# Fitting a nanobody to a charged helical surface on a bacterial kinase

A helix lined with acidic and basic residues poses an awkward chemical problem. Its side chains have charged tips that prefer water and hydrocarbon stems that can be buried, and a binder has to accommodate both. The site studied here, on a serine/threonine protein kinase from Gammaproteobacteria, was such a surface.

The target sequence, possibly one domain of the protein, was: MGMISIYETGKMRVEIGNDEVVKIFKVRPRYKKRYNCEKLALLRLKGLSGFPEIIKYKDDDTTLTMTRLFGENKEQLSDEALQHLRLLVEKMLSAGVARHSLPERDLLIKGGKVSIVDFERVTLRGSPWSPMWLISKKVTRFHLLRLISRHNSALLSEKEKNKLAYFSNIREKLQVLKRLRSKGRKVWRSKTKPGEYTNKFESEKAKK

The starting nanobody (VHH) was: EVQLVESGGGLVQAGGSLRLSCVASGITIGNSLMAWYRQPPGNERDWVATIEGEFSVYADSVKGRFTVSRDNAKNTLYLQMNSLEPEDTATYYCWDGDNKIWGQGTLVTVSS

Numbering runs sequentially along each chain and follows no antibody scheme. All structures and all changes in binding were computed, and none was checked by experiment. Each design added a swap or two to the working design, meaning the best one so far, and was compared with it.

## CDR1 and CDR2 along the target helix

For L33E+F55L, the model expected binding to fall. In the starting nanobody, L33 of CDR1 lay against the target's E80, Q83 and H84, while F55 of CDR2 rested on K91 farther along the same helix. The variant could not be placed reliably, so its contacts were unknown. A glutamate near target E80 may have been repelled, and leucine offered the lysine less surface than a ring did, but the two effects could not be separated.

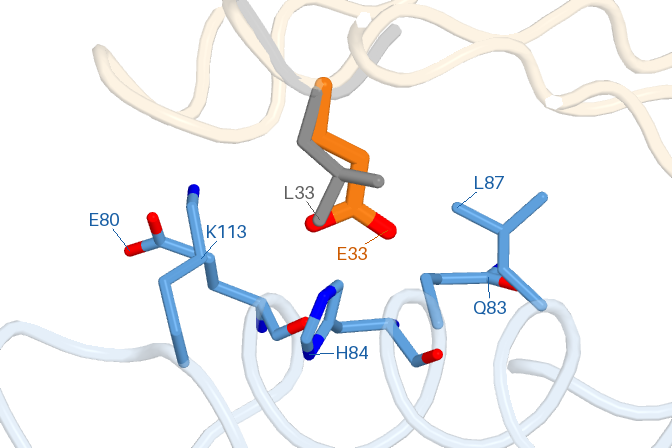
L33E is laid onto the earlier pose, with the old side chain gray, the new one orange, and target residues including E80, Q83 and H84 blue. Throughout, dashed lines are the polar contacts of just the one model drawn; the text counts only contacts that most of the models share.

The V57Y swap seemed to hurt predicted binding. Binder V57, in CDR2, had nestled among target R86, L87 and E90, where a small branched side chain could meet both the leucine and the stems of its charged neighbours. With tyrosine, no dependable arrangement emerged. The ring may have been too large for that space.

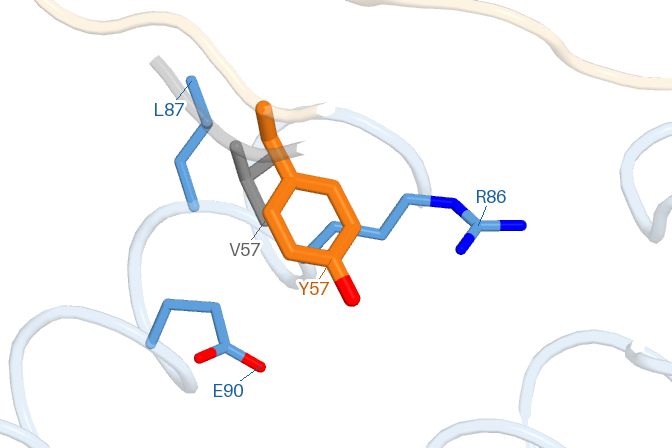
V57Y is shown beside target R86, L87 and E90.

## CDR3 and CDR2 opposite the helix glutamates

Between the working design and the G97S variant, the better predicted binder was the working design. Binder G97, in CDR3, had only grazed target E80, and the serine variant's position on the target was uncertain. So faint a contact explained little. Serine may have added a hydroxyl that was costly to pull from water while supplying little packing surface.

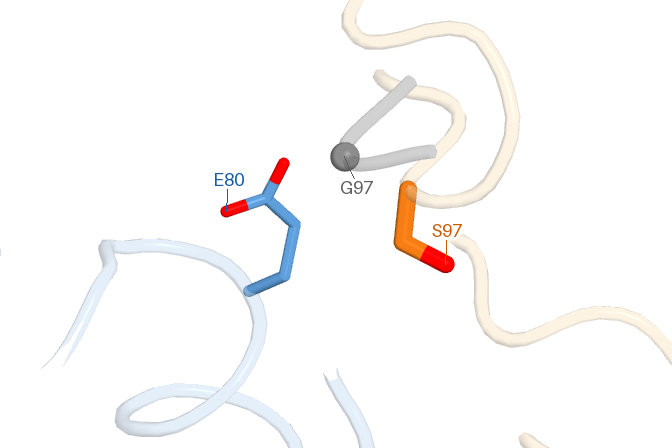
G97S is shown beside target E80.

For V57K, the model expected weaker binding. Lysine could in principle have paired with target E90, but the valine it replaced also touched the nonpolar L87 and the positive R86. No trustworthy complex was found, and a long charged chain was probably a poor substitute for compact hydrophobic packing.

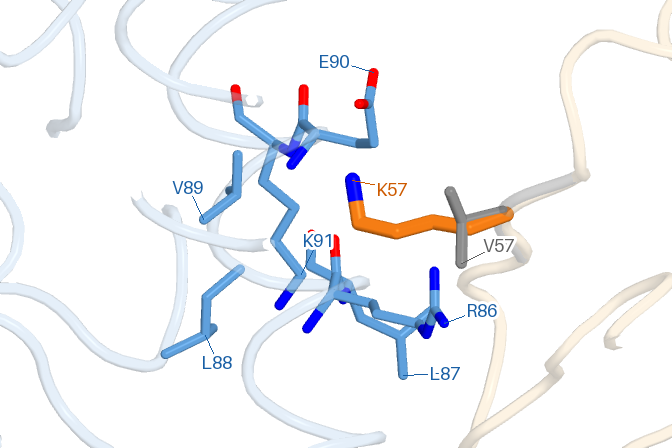
V57K is laid onto the earlier pose beside the target stretch from R86 to K91.

The V57N swap also appeared to weaken modelled binding. Asparagine is close to valine in size, yet the fit against target R86, L87 and E90 gave way to an uncertain placement. Bulk alone therefore seemed an insufficient explanation. Tyrosine, lysine and asparagine together suggested that the position needed something both compact and nonpolar.

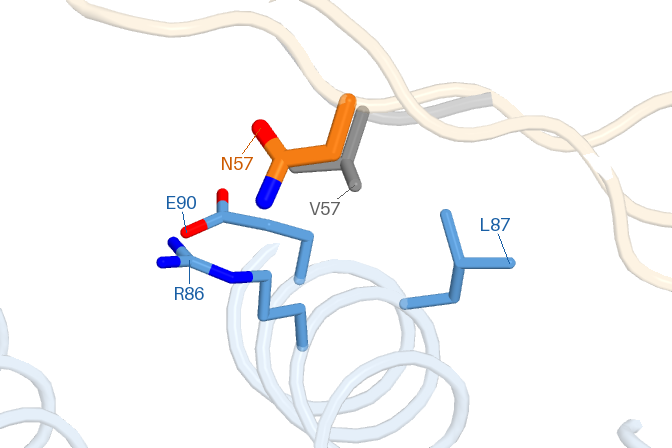
V57N is shown with target R86, L87 and E90.

## The patch around target E80, H84 and K113

Of the working design and the G97E+D98T variant, the model preferred the working design. Binder G97 had brushed target E80, while its CDR3 neighbour D98 sat near that same acid and formed a salt bridge with target K113. The variant gave no clear binding geometry. Moving the negative charge one position back may have sacrificed the bridge without escaping E80, though neither swap was tested alone.

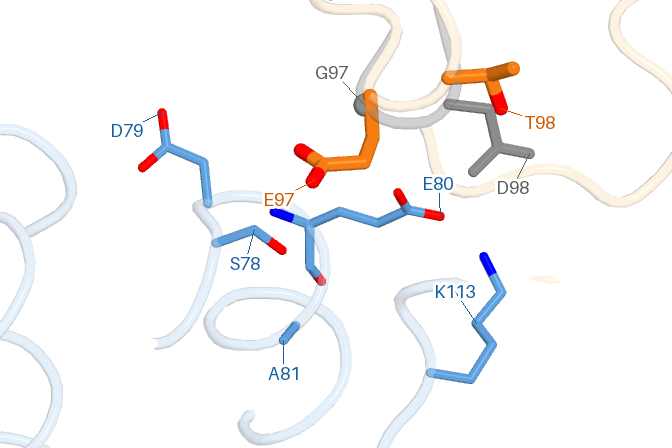
G97E+D98T is laid onto the earlier pose near target S78, D79, E80, A81 and K113.

For L33A+D98N, binding was expected to drop. Alanine removed most of the side chain that had met target E80, Q83 and H84, and asparagine removed the charge that had paired with target K113. The new contacts could not be established. Any relief of repulsion from E80 was apparently too small to offset one or both losses.

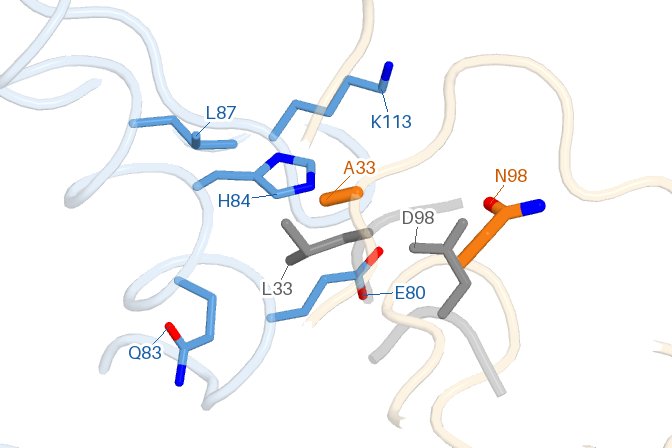
L33A+D98N is shown with target E80, Q83, H84, L87 and K113.

The L33P+S56N pair seemed to harm predicted binding. Binder L33 had covered target E80, Q83 and H84, whereas S56 in CDR2 had only skimmed target L87. Proline restricts the backbone and lacks an amide hydrogen, so it may have distorted the end of CDR1. Without a reliable complex, that remained a guess, and the starting sequence was still the working design.

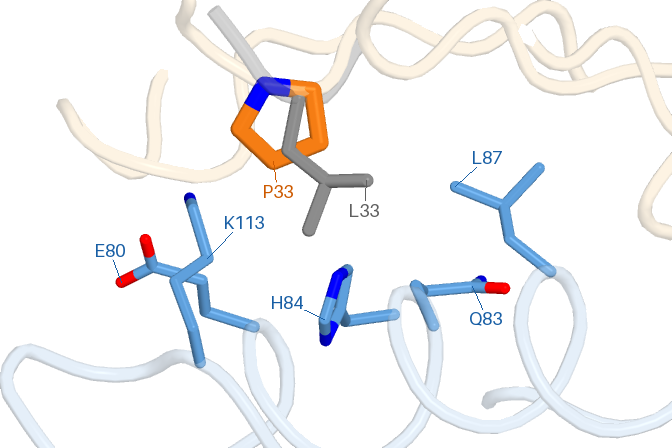
L33P is laid onto the earlier pose near target E80, Q83, H84, L87 and K113.

Between the working design and the L33V+K100R variant, the better predicted binder was the variant, by a wide margin. Binder V33 kept leucine's contacts with target E80, Q83 and H84. In CDR3, K100 had lightly touched target E80, and R100 just as lightly touched target S78. Elsewhere, framework D46 no longer sat close to the like charge of target E158.

These modest differences did not explain so large a gain. Valine may have preserved hydrophobic contact in a more compact shape, but neither swap could take the credit alone. Both entered the working design.

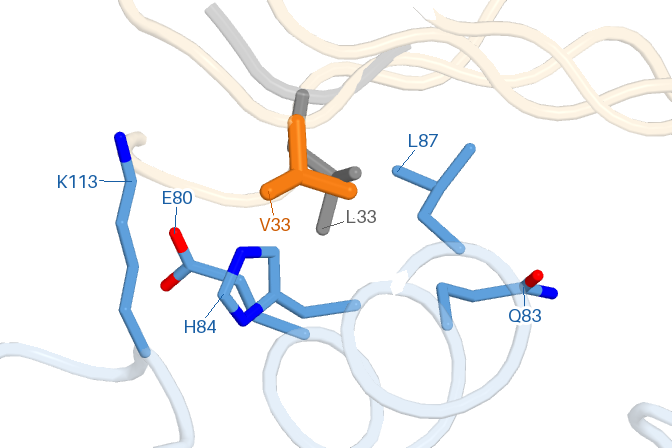
L33V is shown with target E80, Q83, H84, L87 and K113.

For G97F, the model expected binding to rise. Where glycine had scarcely reached target E80, phenylalanine lay against E80, H84 and K113. A broad nonpolar ring can cover a histidine and the stems of charged residues, which may be why it suited a position where serine had not.

The surrounding contacts also shifted. Binder F55 reached target L48, and binder R100 formed a hydrogen bond to the backbone of target G111, while binder E52 lost its hydrogen bond to target H84. G97F was carried forward.

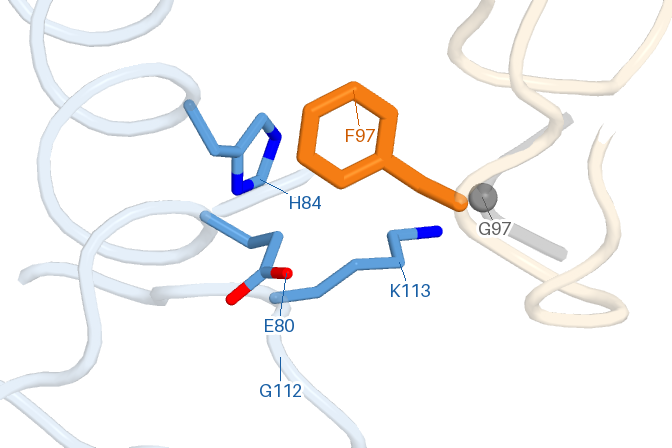
G97F is shown near target E80, H84, G112 and K113, with the old binder laid onto the new pose.

## Contacts around target K91 and K113

The F55R swap seemed to hurt predicted binding badly. The binder's phenylalanine had rested against target L48 and K91, and the arginine variant had no convincing placement. Trading a nonpolar ring for a positive charge probably spoiled the packing on the leucine and introduced repulsion from the lysine.

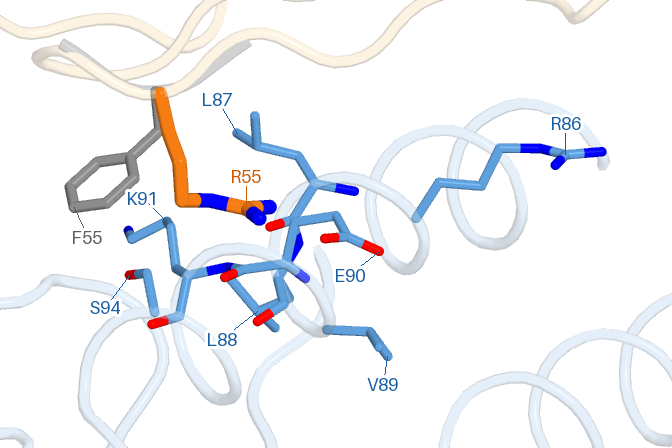
F55R is laid onto the earlier pose near target residues including L87, E90, K91 and S94.

Of the working design and the D98V+R100N variant, the working design was predicted to bind far better. Binder D98 had bridged to target K113, while R100 had lain against target G111 and hydrogen-bonded to its backbone. The variant's contacts were unresolved, but valine cannot form a salt bridge and asparagine lacks arginine's reach. Either loss could have loosened CDR3.

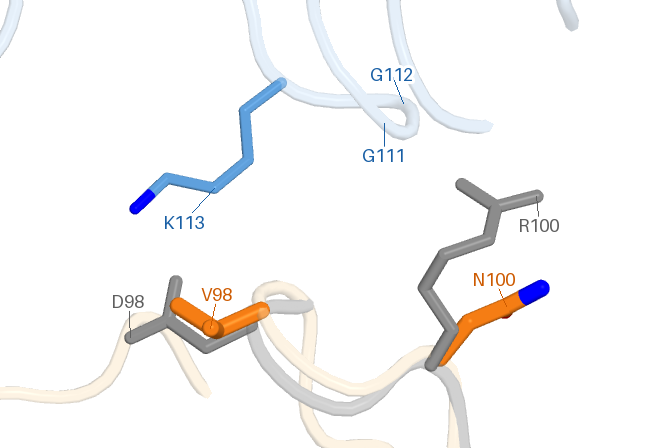
D98V+R100N is laid onto the earlier pose beside target G111, G112 and K113.

For V33D+F55Y, the model expected binding to decline. Binder V33 by then leaned only on target H84. Aspartate kept that contact and added a hydrogen bond to H84, along with packing and a salt bridge to target K113. Binder Y55 met target L48 and K91 as phenylalanine had, but binder R100 lost its hydrogen bond to target G111.

New polar contacts thus did not guarantee a better design. The cost of stripping water from the carboxylate or hydroxyl, or the disturbance at R100, may have outweighed them. Neither swap was kept.

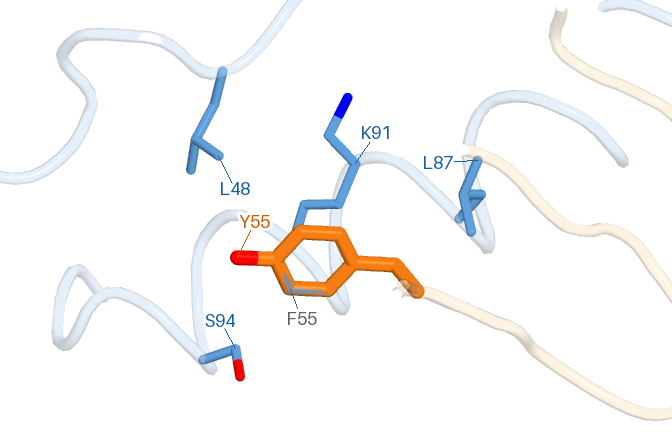
F55Y is shown with target L48, L87, K91 and S94.

## The rim of the interface and CDR3

The G30R+S32N pair seemed to help predicted binding. Neither CDR1 position made lasting contact with the target, before or after. The differences appeared in CDR3, where binder D98 gained packing against target K113 and R100 gained a salt bridge to target E80. An indirect effect on loop shape was plausible, although the contacts did not reveal how it arose or which swap mattered. Both joined the working design.

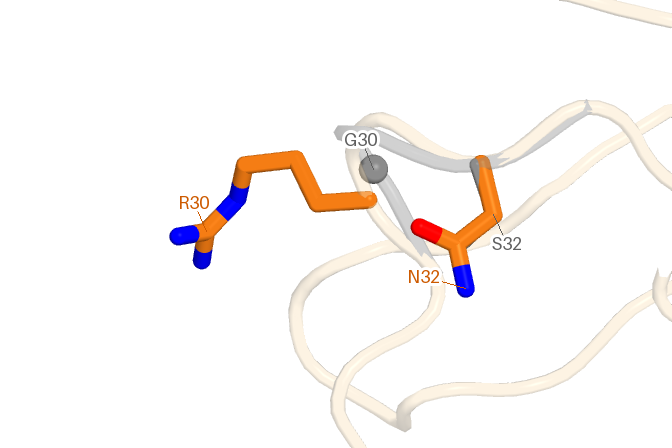
G30R+S32N is shown with no target residue near enough to be drawn.

Between the working design and the Y58S+R100N variant, the model strongly favored the working design. Binder R100 had paired with target E80 and rested on G111, whereas N100 made no persistent contact. Framework D60 also lost its packing on target K159. Position 58, in CDR2, had no stable target contact in either form. Losing arginine was the more visible explanation, and it matched the earlier design containing R100N, but a structural role for Y58 could not be excluded.

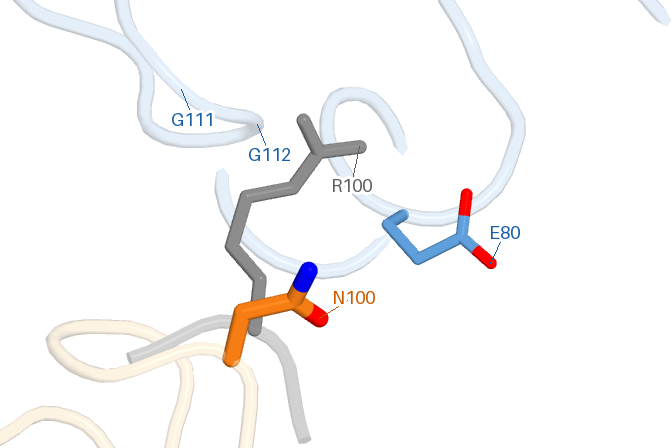
R100N is shown near target E80, G111 and G112.

For D98E, the model expected binding to fall. Like aspartate, the binder's glutamate lay against target K113 and formed a salt bridge with it, but binder R100 lost its packing on target G111. The extra methylene may have preserved the charge pair at the cost of nudging the rest of CDR3. Aspartate stayed.

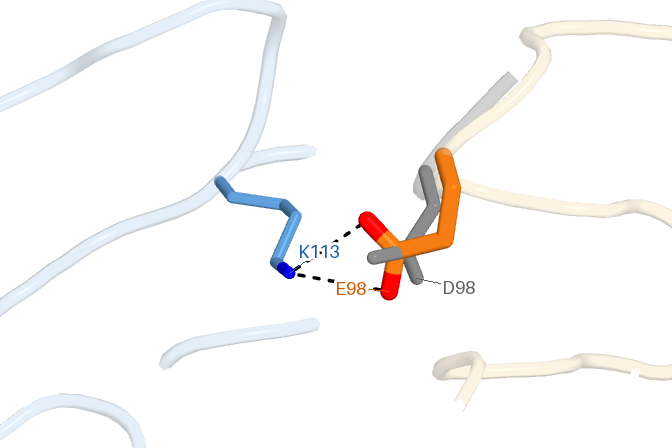
D98E is shown beside target K113.

## The interface as a whole

The best design overall carried G30R+S32N+L33V+G97F+K100R and was predicted to bind far better than the starting nanobody.

Its sequence was: EVQLVESGGGLVQAGGSLRLSCVASGITIRNNVMAWYRQPPGNERDWVATIEGEFSVYADSVKGRFTVSRDNAKNTLYLQMNSLEPEDTATYYCWDFDNRIWGQGTLVTVSS

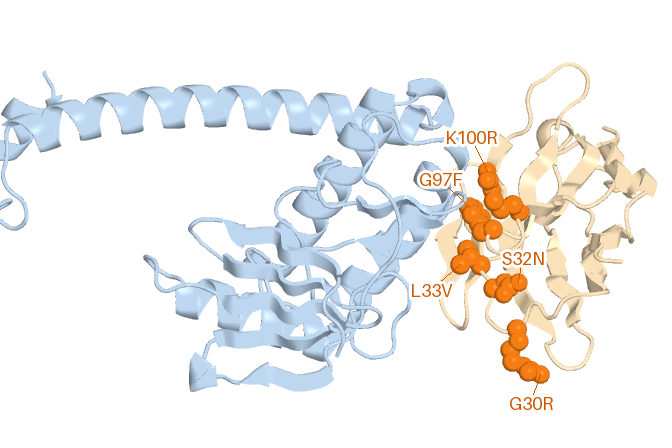
The final complex is shown with the target pale blue, the binder pale orange, and the side chains that differ from the start as orange spheres.

The predictions favored nonpolar cover for the target helix. On the binder, that meant compact V57 against target R86, L87 and E90, aromatic F55 against L48 and K91, and aromatic F97 against E80, H84 and K113. Valine at binder position 33 suited target H84, though that position was never changed alone. Binder W47, T50 and W95 added packing along the helix, E52 bridged to target K91, and D60 hydrogen-bonded to target S157, but none of these was varied.

Beside that cover, the predictions favored complementary charges of suitable reach: a short acid at binder 98 for target K113, and probably arginine at binder 100 for target E80 and G111. Binder R30 and N32 were favored as a pair despite lying off the contact surface.

The predictions argued against bulky or polar residues at binder 57, a positive charge at 55, serine at 97 and a longer acid at 98. On the weaker evidence of paired swaps, they also argued against an acid, alanine or proline at 33, and against shortening R100 to asparagine.